Biochemist: The target is bacterial PhnG, a subunit of alpha-D-ribose 1-methylphosphonate 5-triphosphate synthase: MTETAVTEASERLSVLARMAPERISEEAEILLPALGDIEVLQSRSGLVMLPMRDTVTGTDFHLGEVLVSEAHIRLPGGTEGYGMVTGHDLERAMAMAVIDGALAAGVDVERLIRVIAEEAARQAEDDRDTLRAIEATRVDMETF

The starting binder is a nanobody: EVQLVESGGGLVQAGGSLRLSCVASGITSKAPLMAWYRQPPGNERDWVATIWSRIPVYADSVKGRFTVSRDNAKNTLYLQMNSLEPEDTATYYCWDQSNNIWGQGTLVTVSS

Here is the predicted structure of the unmutated complex.
Amino acid sequence: MTETAVTEASERLSVLARMAPERISEEAEILLPALGDIEVLQSRSGLVMLPMRDTVTGTDFHLGEVLVSEAHIRLPGGTEGYGMVTGHDLERAMAMAVIDGALAAGVDVERLIRVIAEEAARQAEDDRDTLRAIEATRVDMETF
Amino acid sequence: EVQLVESGGGLVQAGGSLRLSCVASGITSKAPLMAWYRQPPGNERDWVATIWSRIPVYADSVKGRFTVSRDNAKNTLYLQMNSLEPEDTATYYCWDQSNNIWGQGTLVTVSS
Repeated sequence: MTETAVTEASERLSVLARMAPERISEEAEILLPALGDIEVLQSRSGLVMLPMRDTVTGTDFHLGEVLVSEAHIRLPGGTEGYGMVTGHDLERAMAMAVIDGALAAGVDVERLIRVIAEEAARQAEDDRDTLRAIEATRVDMETF
Repeated sequence: EVQLVESGGGLVQAGGSLRLSCVASGITSKAPLMAWYRQPPGNERDWVATIWSRIPVYADSVKGRFTVSRDNAKNTLYLQMNSLEPEDTATYYCWDQSNNIWGQGTLVTVSS
């Protein structure tokens, strides 16, 4: 494993967290026949304390607790997968863990990387479209 | 609109078995995450088992005795309960994560 692969894993999780619910579940289910008997080590939602930054003032602060869903799985060969997302979304956390485990185990890697890259491009385009719409219709606002 | 209806509860002696069913209508997800919870008399609702696709997860207190499964053709979630103990006495609820919908519950009473 390279350090580049570890860094890209973090970026891949961010993309998966924003993928359409039906799409990420479908992608994870495609993998299941090849992964064998999956052991679920943890599947839960809970509150965590997260640091926040106030982007209006640029000041760091601790806003409090954020609801998180997480899943932790183990594949027959001992490889593990992990998924975590904000909100009460156990299904997404499980799907993320399955995809993460598959990548770590070398299962369907080339296809999964392509799917994630295509989704990342779609998300980036969508983000740019949102910014253009905001600029086109937004009332100018001063810093608060 | 998703609706969940549980059935199969009843009175059973310790060591006995029951099979609960949860019939879902209006489900559009291909492999929805669904769960069984139970509420003992006078207590809070406790998690029992979850299924996503065909992958089950169990609470430690029921592992080895309970089996969750689903029949997608019938839109039905099952809970096979074996080796029942008096501590398993509760109203059992089916839960669908996507819609955050609960059934009305089915009462299971395990007598010693």

Where does it sit?

Structural biologist: The structures and binding effects we discuss are all predictions, not measurements. Numbering runs sequentially along each chain, with no antibody scheme.

The site spans two helical stretches of the target, around Glu22 to Pro33 and Leu90 to Val98, plus nearby loops and strands. It mixes acidic and hydrophobic side chains. The binder's Trp52 lies across both helices, flanked by contacts from CDR1 and CDR3.

Biochemist: In the first round, would the binder bind better or worse after K30R, in CDR1?

Structural biologist: Better, by prediction. Lys30 forms a salt bridge with target Glu26, whereas Arg30 pairs with Glu29, perhaps helped by its longer reach. Binder Trp52 also gains a hydrogen bond to the backbone of target Glu91. This becomes the template, the best design so far, on which the next change is made.

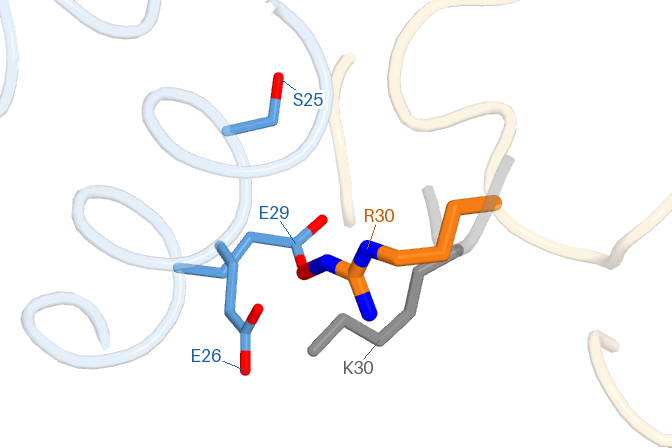
K30R is shown with the old side chain in gray, the new in orange, and target Ser25, Glu26 and Glu29 in blue. Dashes in these pictures mark polar contacts in a single prediction; the discussion ignores those that don't recur across predictions.

Biochemist: Consider W95Y, in CDR3. Does it raise, lower or preserve binding?

Structural biologist: It lowers predicted binding. Trp95 rests against target His88, while tyrosine finds no lasting partner, possibly because its ring is smaller. Binder Gln97 also lets go of target Asp89, and Trp52 loses its new hydrogen bond. Trp95 stays.

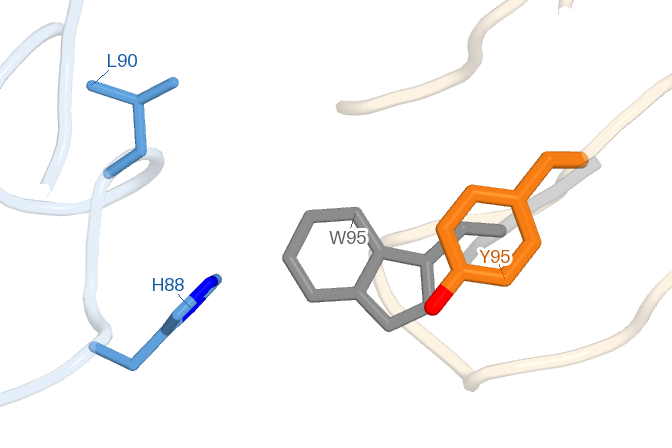
W95Y is shown beside target His88 and Leu90.

Biochemist: Which direction does affinity move with V57L, in CDR2?

Structural biologist: Hardly anywhere, in the model. Leucine keeps valine's contact with target Val40 and reaches Ser43, but binder Gln97 loses a hydrogen bond to target Asp89. These effects may cancel, and the template keeps valine.

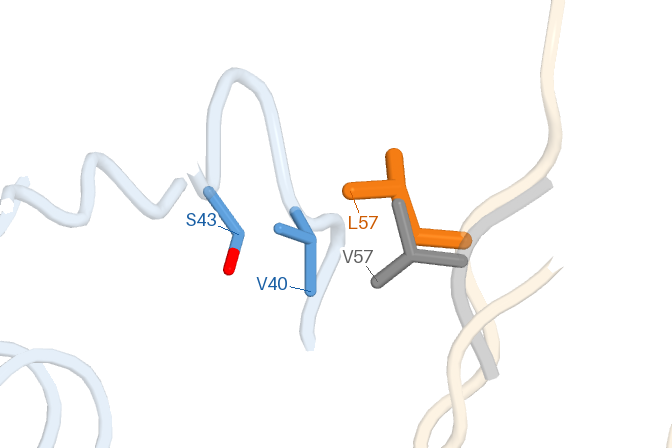
V57L is shown with target Val40 and Ser43.

Biochemist: Tell me whether L33T, in CDR1, gains or loses affinity.

Structural biologist: It loses predicted affinity. Leu33 nestles against target Leu90 and Glu91, while threonine only hydrogen-bonds to Glu91. Binder Trp52 and Ser53 gain hydrogen bonds to target Ser25 and Glu29, but other contacts go, including Trp52's bond to Glu91. The new polar contacts apparently cannot replace leucine's hydrophobic fit.

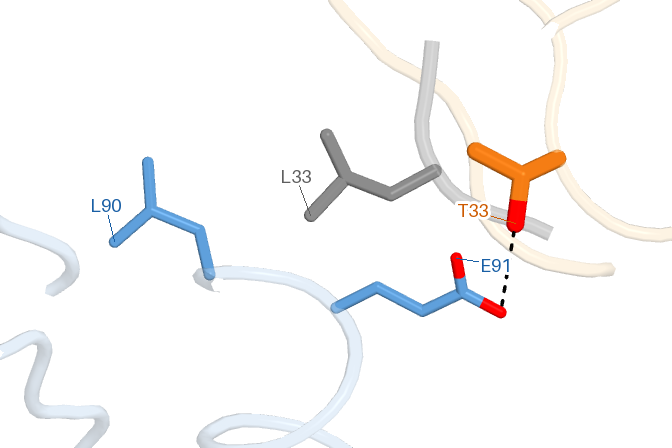
L33T is shown next to target Leu90 and Glu91.

Biochemist: What is the impact of L33F on binding strength?

Structural biologist: Computed strength falls sharply. The binder can no longer be placed reliably, so there are no new contacts to interpret. A rigid aromatic ring may be too bulky for leucine's place against target Leu90 and Glu91.

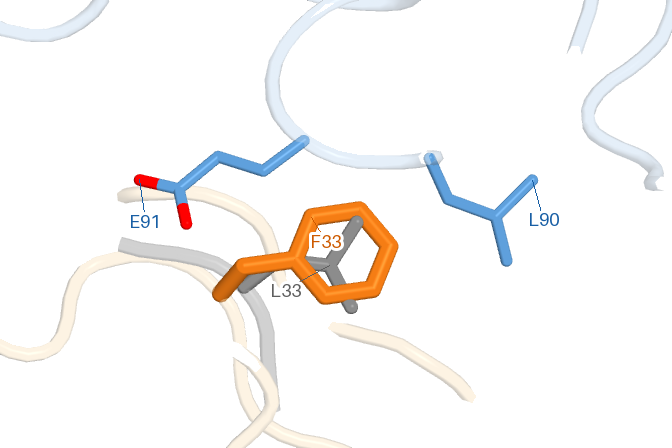
L33F is shown with target Leu90 and Glu91.

Biochemist: Assume S98R is introduced in CDR3. Is binding predicted to drop?

Structural biologist: No, it's predicted to rise. Serine hydrogen-bonds to target Glu91; arginine makes a salt bridge there and also lies against Glu22. A long, positive side chain seems well suited to this acidic patch. Binder Ser53 gains a hydrogen bond to target Glu29, and binder Ile55 meets target Met94. Arg98 joins Arg30 in the template.

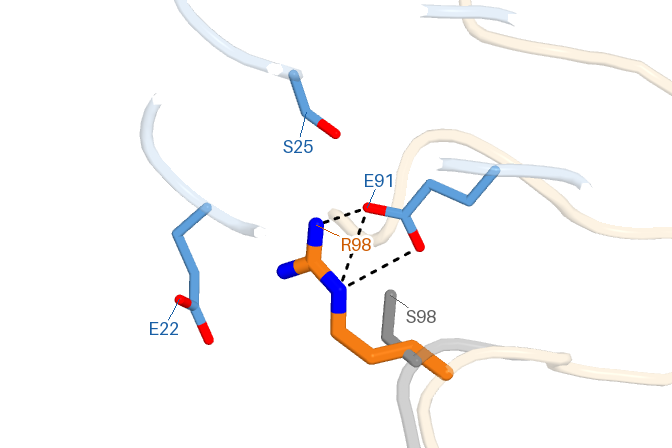
S98R is shown among target Glu22, Ser25 and Glu91.

Biochemist: Would that template bind better or worse after L33R?

Structural biologist: Far worse, the prediction says. Arginine gives up leucine's contacts with target Leu90 and Glu91 and settles on nothing else. The binder's CDR3 also loses contact with target His88 and Asp89. Nearby acids evidently don't make a positive charge welcome at every position.

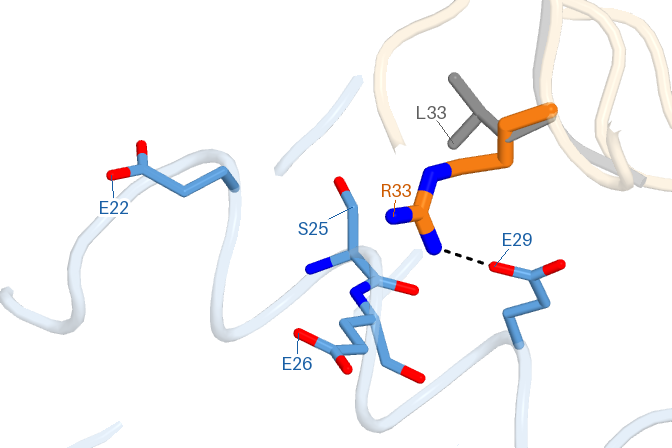
L33R is shown with the old binder laid onto the new pose, near target Glu22, Ser25, Glu26 and Glu29.

Biochemist: Consider R98K. Does it raise, lower or preserve binding?

Structural biologist: It lowers modelled binding. Lysine only grazes target Glu22 and Glu91, without arginine's salt bridge, and binder Trp52 loses its hydrogen bond to Glu91. New CDR1 contacts don't compensate. Since the charge is unchanged, arginine's reach and broad guanidinium group probably matter, and Arg98 stays.

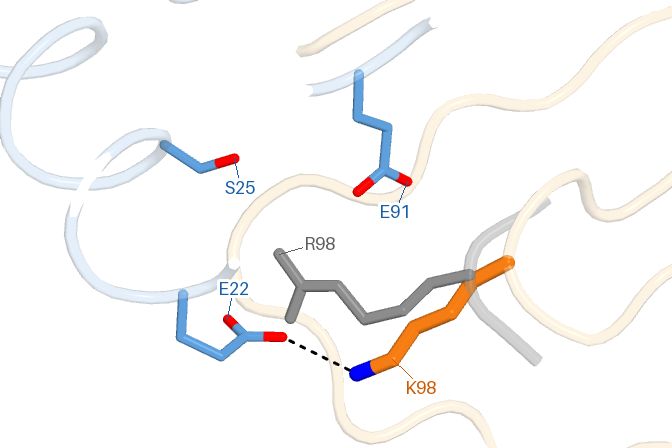
R98K is shown with target Glu22, Ser25 and Glu91.

Biochemist: Which way does affinity move with S53T, in CDR2?

Structural biologist: Downward, by prediction. Serine touches and hydrogen-bonds to target Glu29. Threonine touches Glu29 and Leu32 but loses the bond, perhaps because its methyl group reorients the hydroxyl. Binder Trp52 and Ile55 also part from target Glu29 and Met94, respectively.

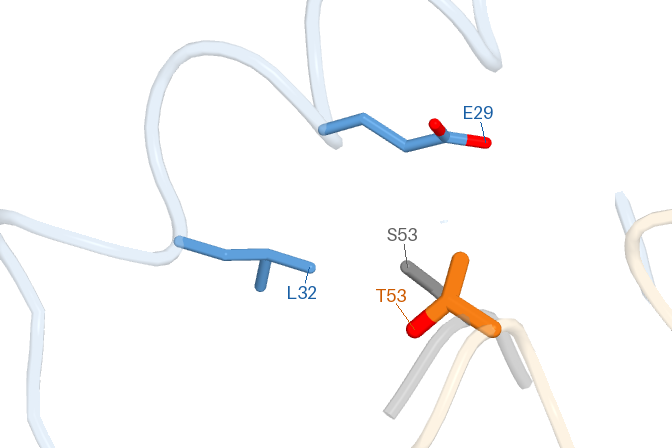
S53T is shown beside target Glu29 and Leu32.

Biochemist: Does the S53N variant gain or lose affinity?

Structural biologist: It loses a great deal of predicted affinity. Asparagine leaves target Glu29 altogether and leans on Leu32. The same neighboring contacts disappear as with threonine, along with Trp52's hydrogen bond to target Glu91. Being polar seems insufficient here without serine's compactness.

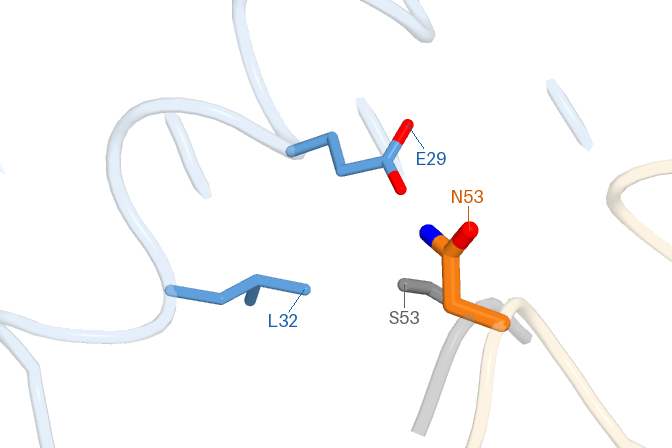
S53N is shown with target Glu29 and Leu32.

Biochemist: How does R54L, in CDR2, affect binding strength?

Structural biologist: Computed strength is about the same. Arginine only brushes target Leu32 and Pro33, and leucine makes no persistent contact, so there is probably little to lose. The template is unchanged this round.

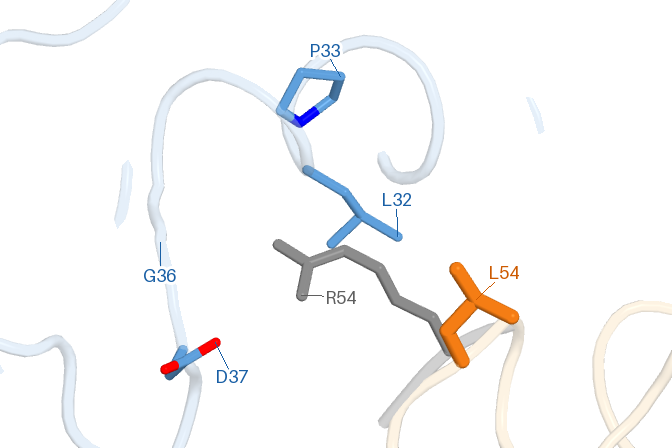
R54L is shown near target Leu32, Pro33, Gly36 and Asp37.

Biochemist: Suppose S53K is introduced. Is binding predicted to drop?

Structural biologist: Yes, it's predicted to drop steeply, and no trustworthy arrangement of the complex emerges. Lysine could in principle pair with target Glu29, but it may be too long for the space where serine makes its hydrogen bond.

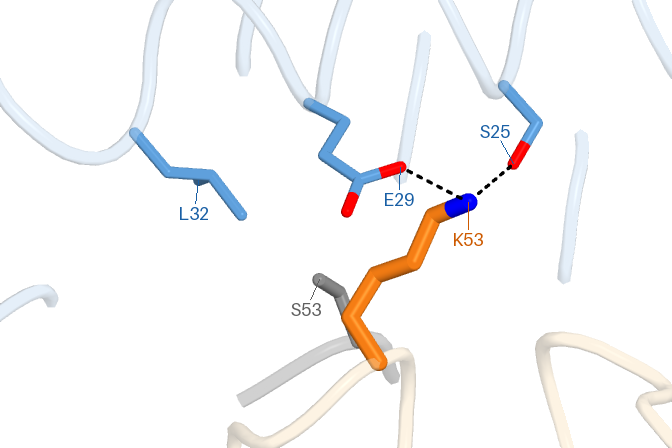
S53K is shown with target Ser25, Glu29 and Leu32.

Biochemist: Would binding be better or worse after L33A?

Structural biologist: Worse, in the model. Alanine still touches target Glu91 but no longer Leu90, and binder Ile55 loses target Met94. A methyl group appears too small to fill leucine's space, so Leu33 stays.

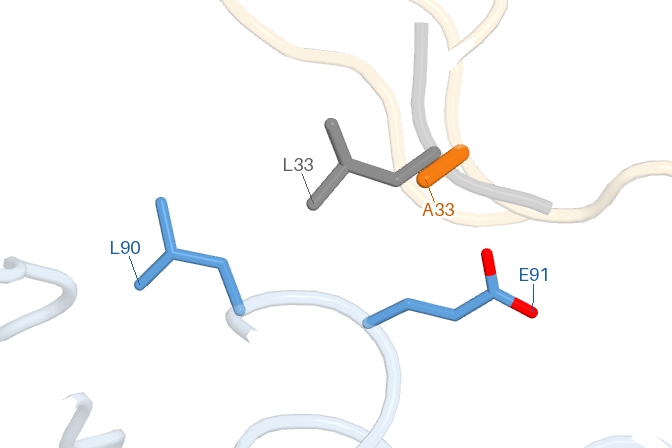
L33A is shown beside target Leu90 and Glu91.

Biochemist: Take Q97N, in CDR3. Does it raise, lower or preserve binding?

Structural biologist: It roughly preserves predicted binding. Glutamine lies against target Asp89 and Leu90 and hydrogen-bonds to the Leu90 backbone. The shorter asparagine bonds to Glu91 instead, which may offset those losses and binder Trp95's separation from target His88. The template keeps glutamine.

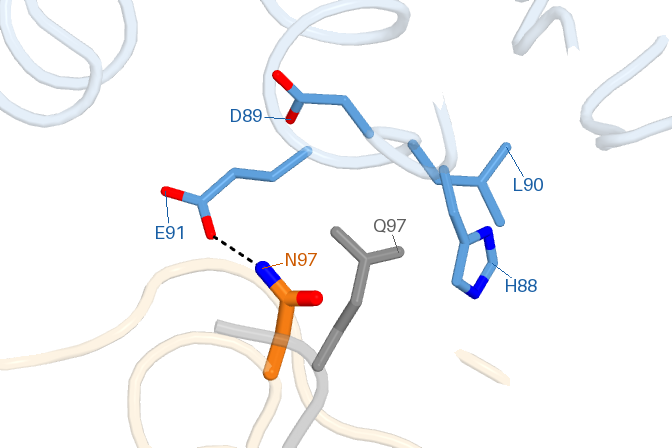
Q97N is shown with target His88, Asp89, Leu90 and Glu91.

Biochemist: Which direction does affinity move with V57D?

Structural biologist: Upward, by prediction. Aspartate touches target Val40 as valine does, while binder Trp52 trades target Leu32 for Ser25. No new salt bridge or hydrogen bond appears, and the contacts don't explain the gain. Asp57 enters the template.

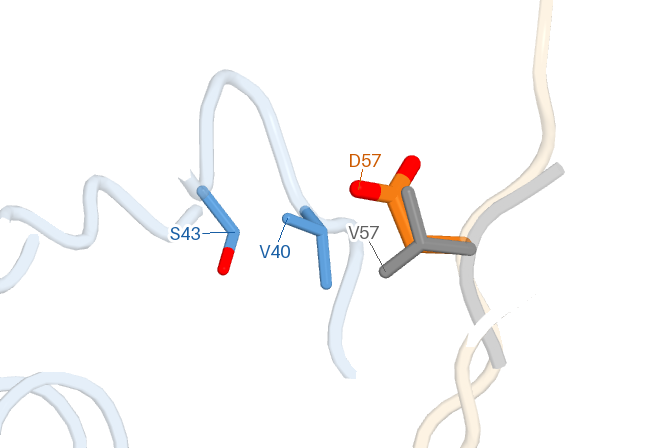
V57D is shown next to target Val40 and Ser43.

Biochemist: Which design comes out best overall?

Structural biologist: The one carrying K30R, S98R and V57D. It is predicted to bind far better than the starting nanobody, with a confidently modelled interface. Its sequence is: EVQLVESGGGLVQAGGSLRLSCVASGITSRAPLMAWYRQPPGNERDWVATIWSRIPDYADSVKGRFTVSRDNAKNTLYLQMNSLEPEDTATYYCWDQRNNIWGQGTLVTVSS

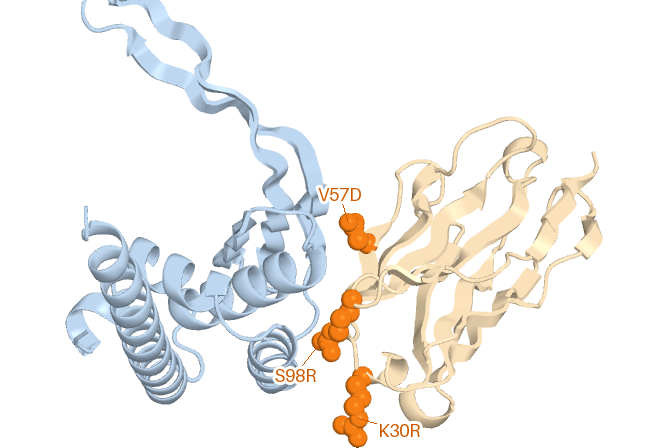
The final complex is shown with the target in pale blue, the binder in pale orange, and the side chains changed by K30R, V57D and S98R as orange spheres.

Biochemist: So what does this target want from a binder?

Structural biologist: The predictions favor a hydrophobic center with well-placed partners for the surrounding glutamates. Binder Trp52 spans both helices and bonds to the target's Glu91 backbone, though no round tests a replacement. Around it, they favor a medium-sized aliphatic leucine at binder position 33 against target Leu90, a small serine at 53 bonding to target Glu29, and arginine at 98 pairing with target Glu91.

They also prefer the binder's Arg30 to lysine and Trp95 to tyrosine, although neither has a steady contact in the final model, and Asp57 to valine for unclear reasons. Positions 54 and 97 tolerate the changes tried.

They argue against shrinking Leu33 or making it polar, aromatic or charged, against enlarging Ser53, and against lysine at 98. On this acidic surface, added positive charge is expected to help only where the side chain fits and reaches its partner.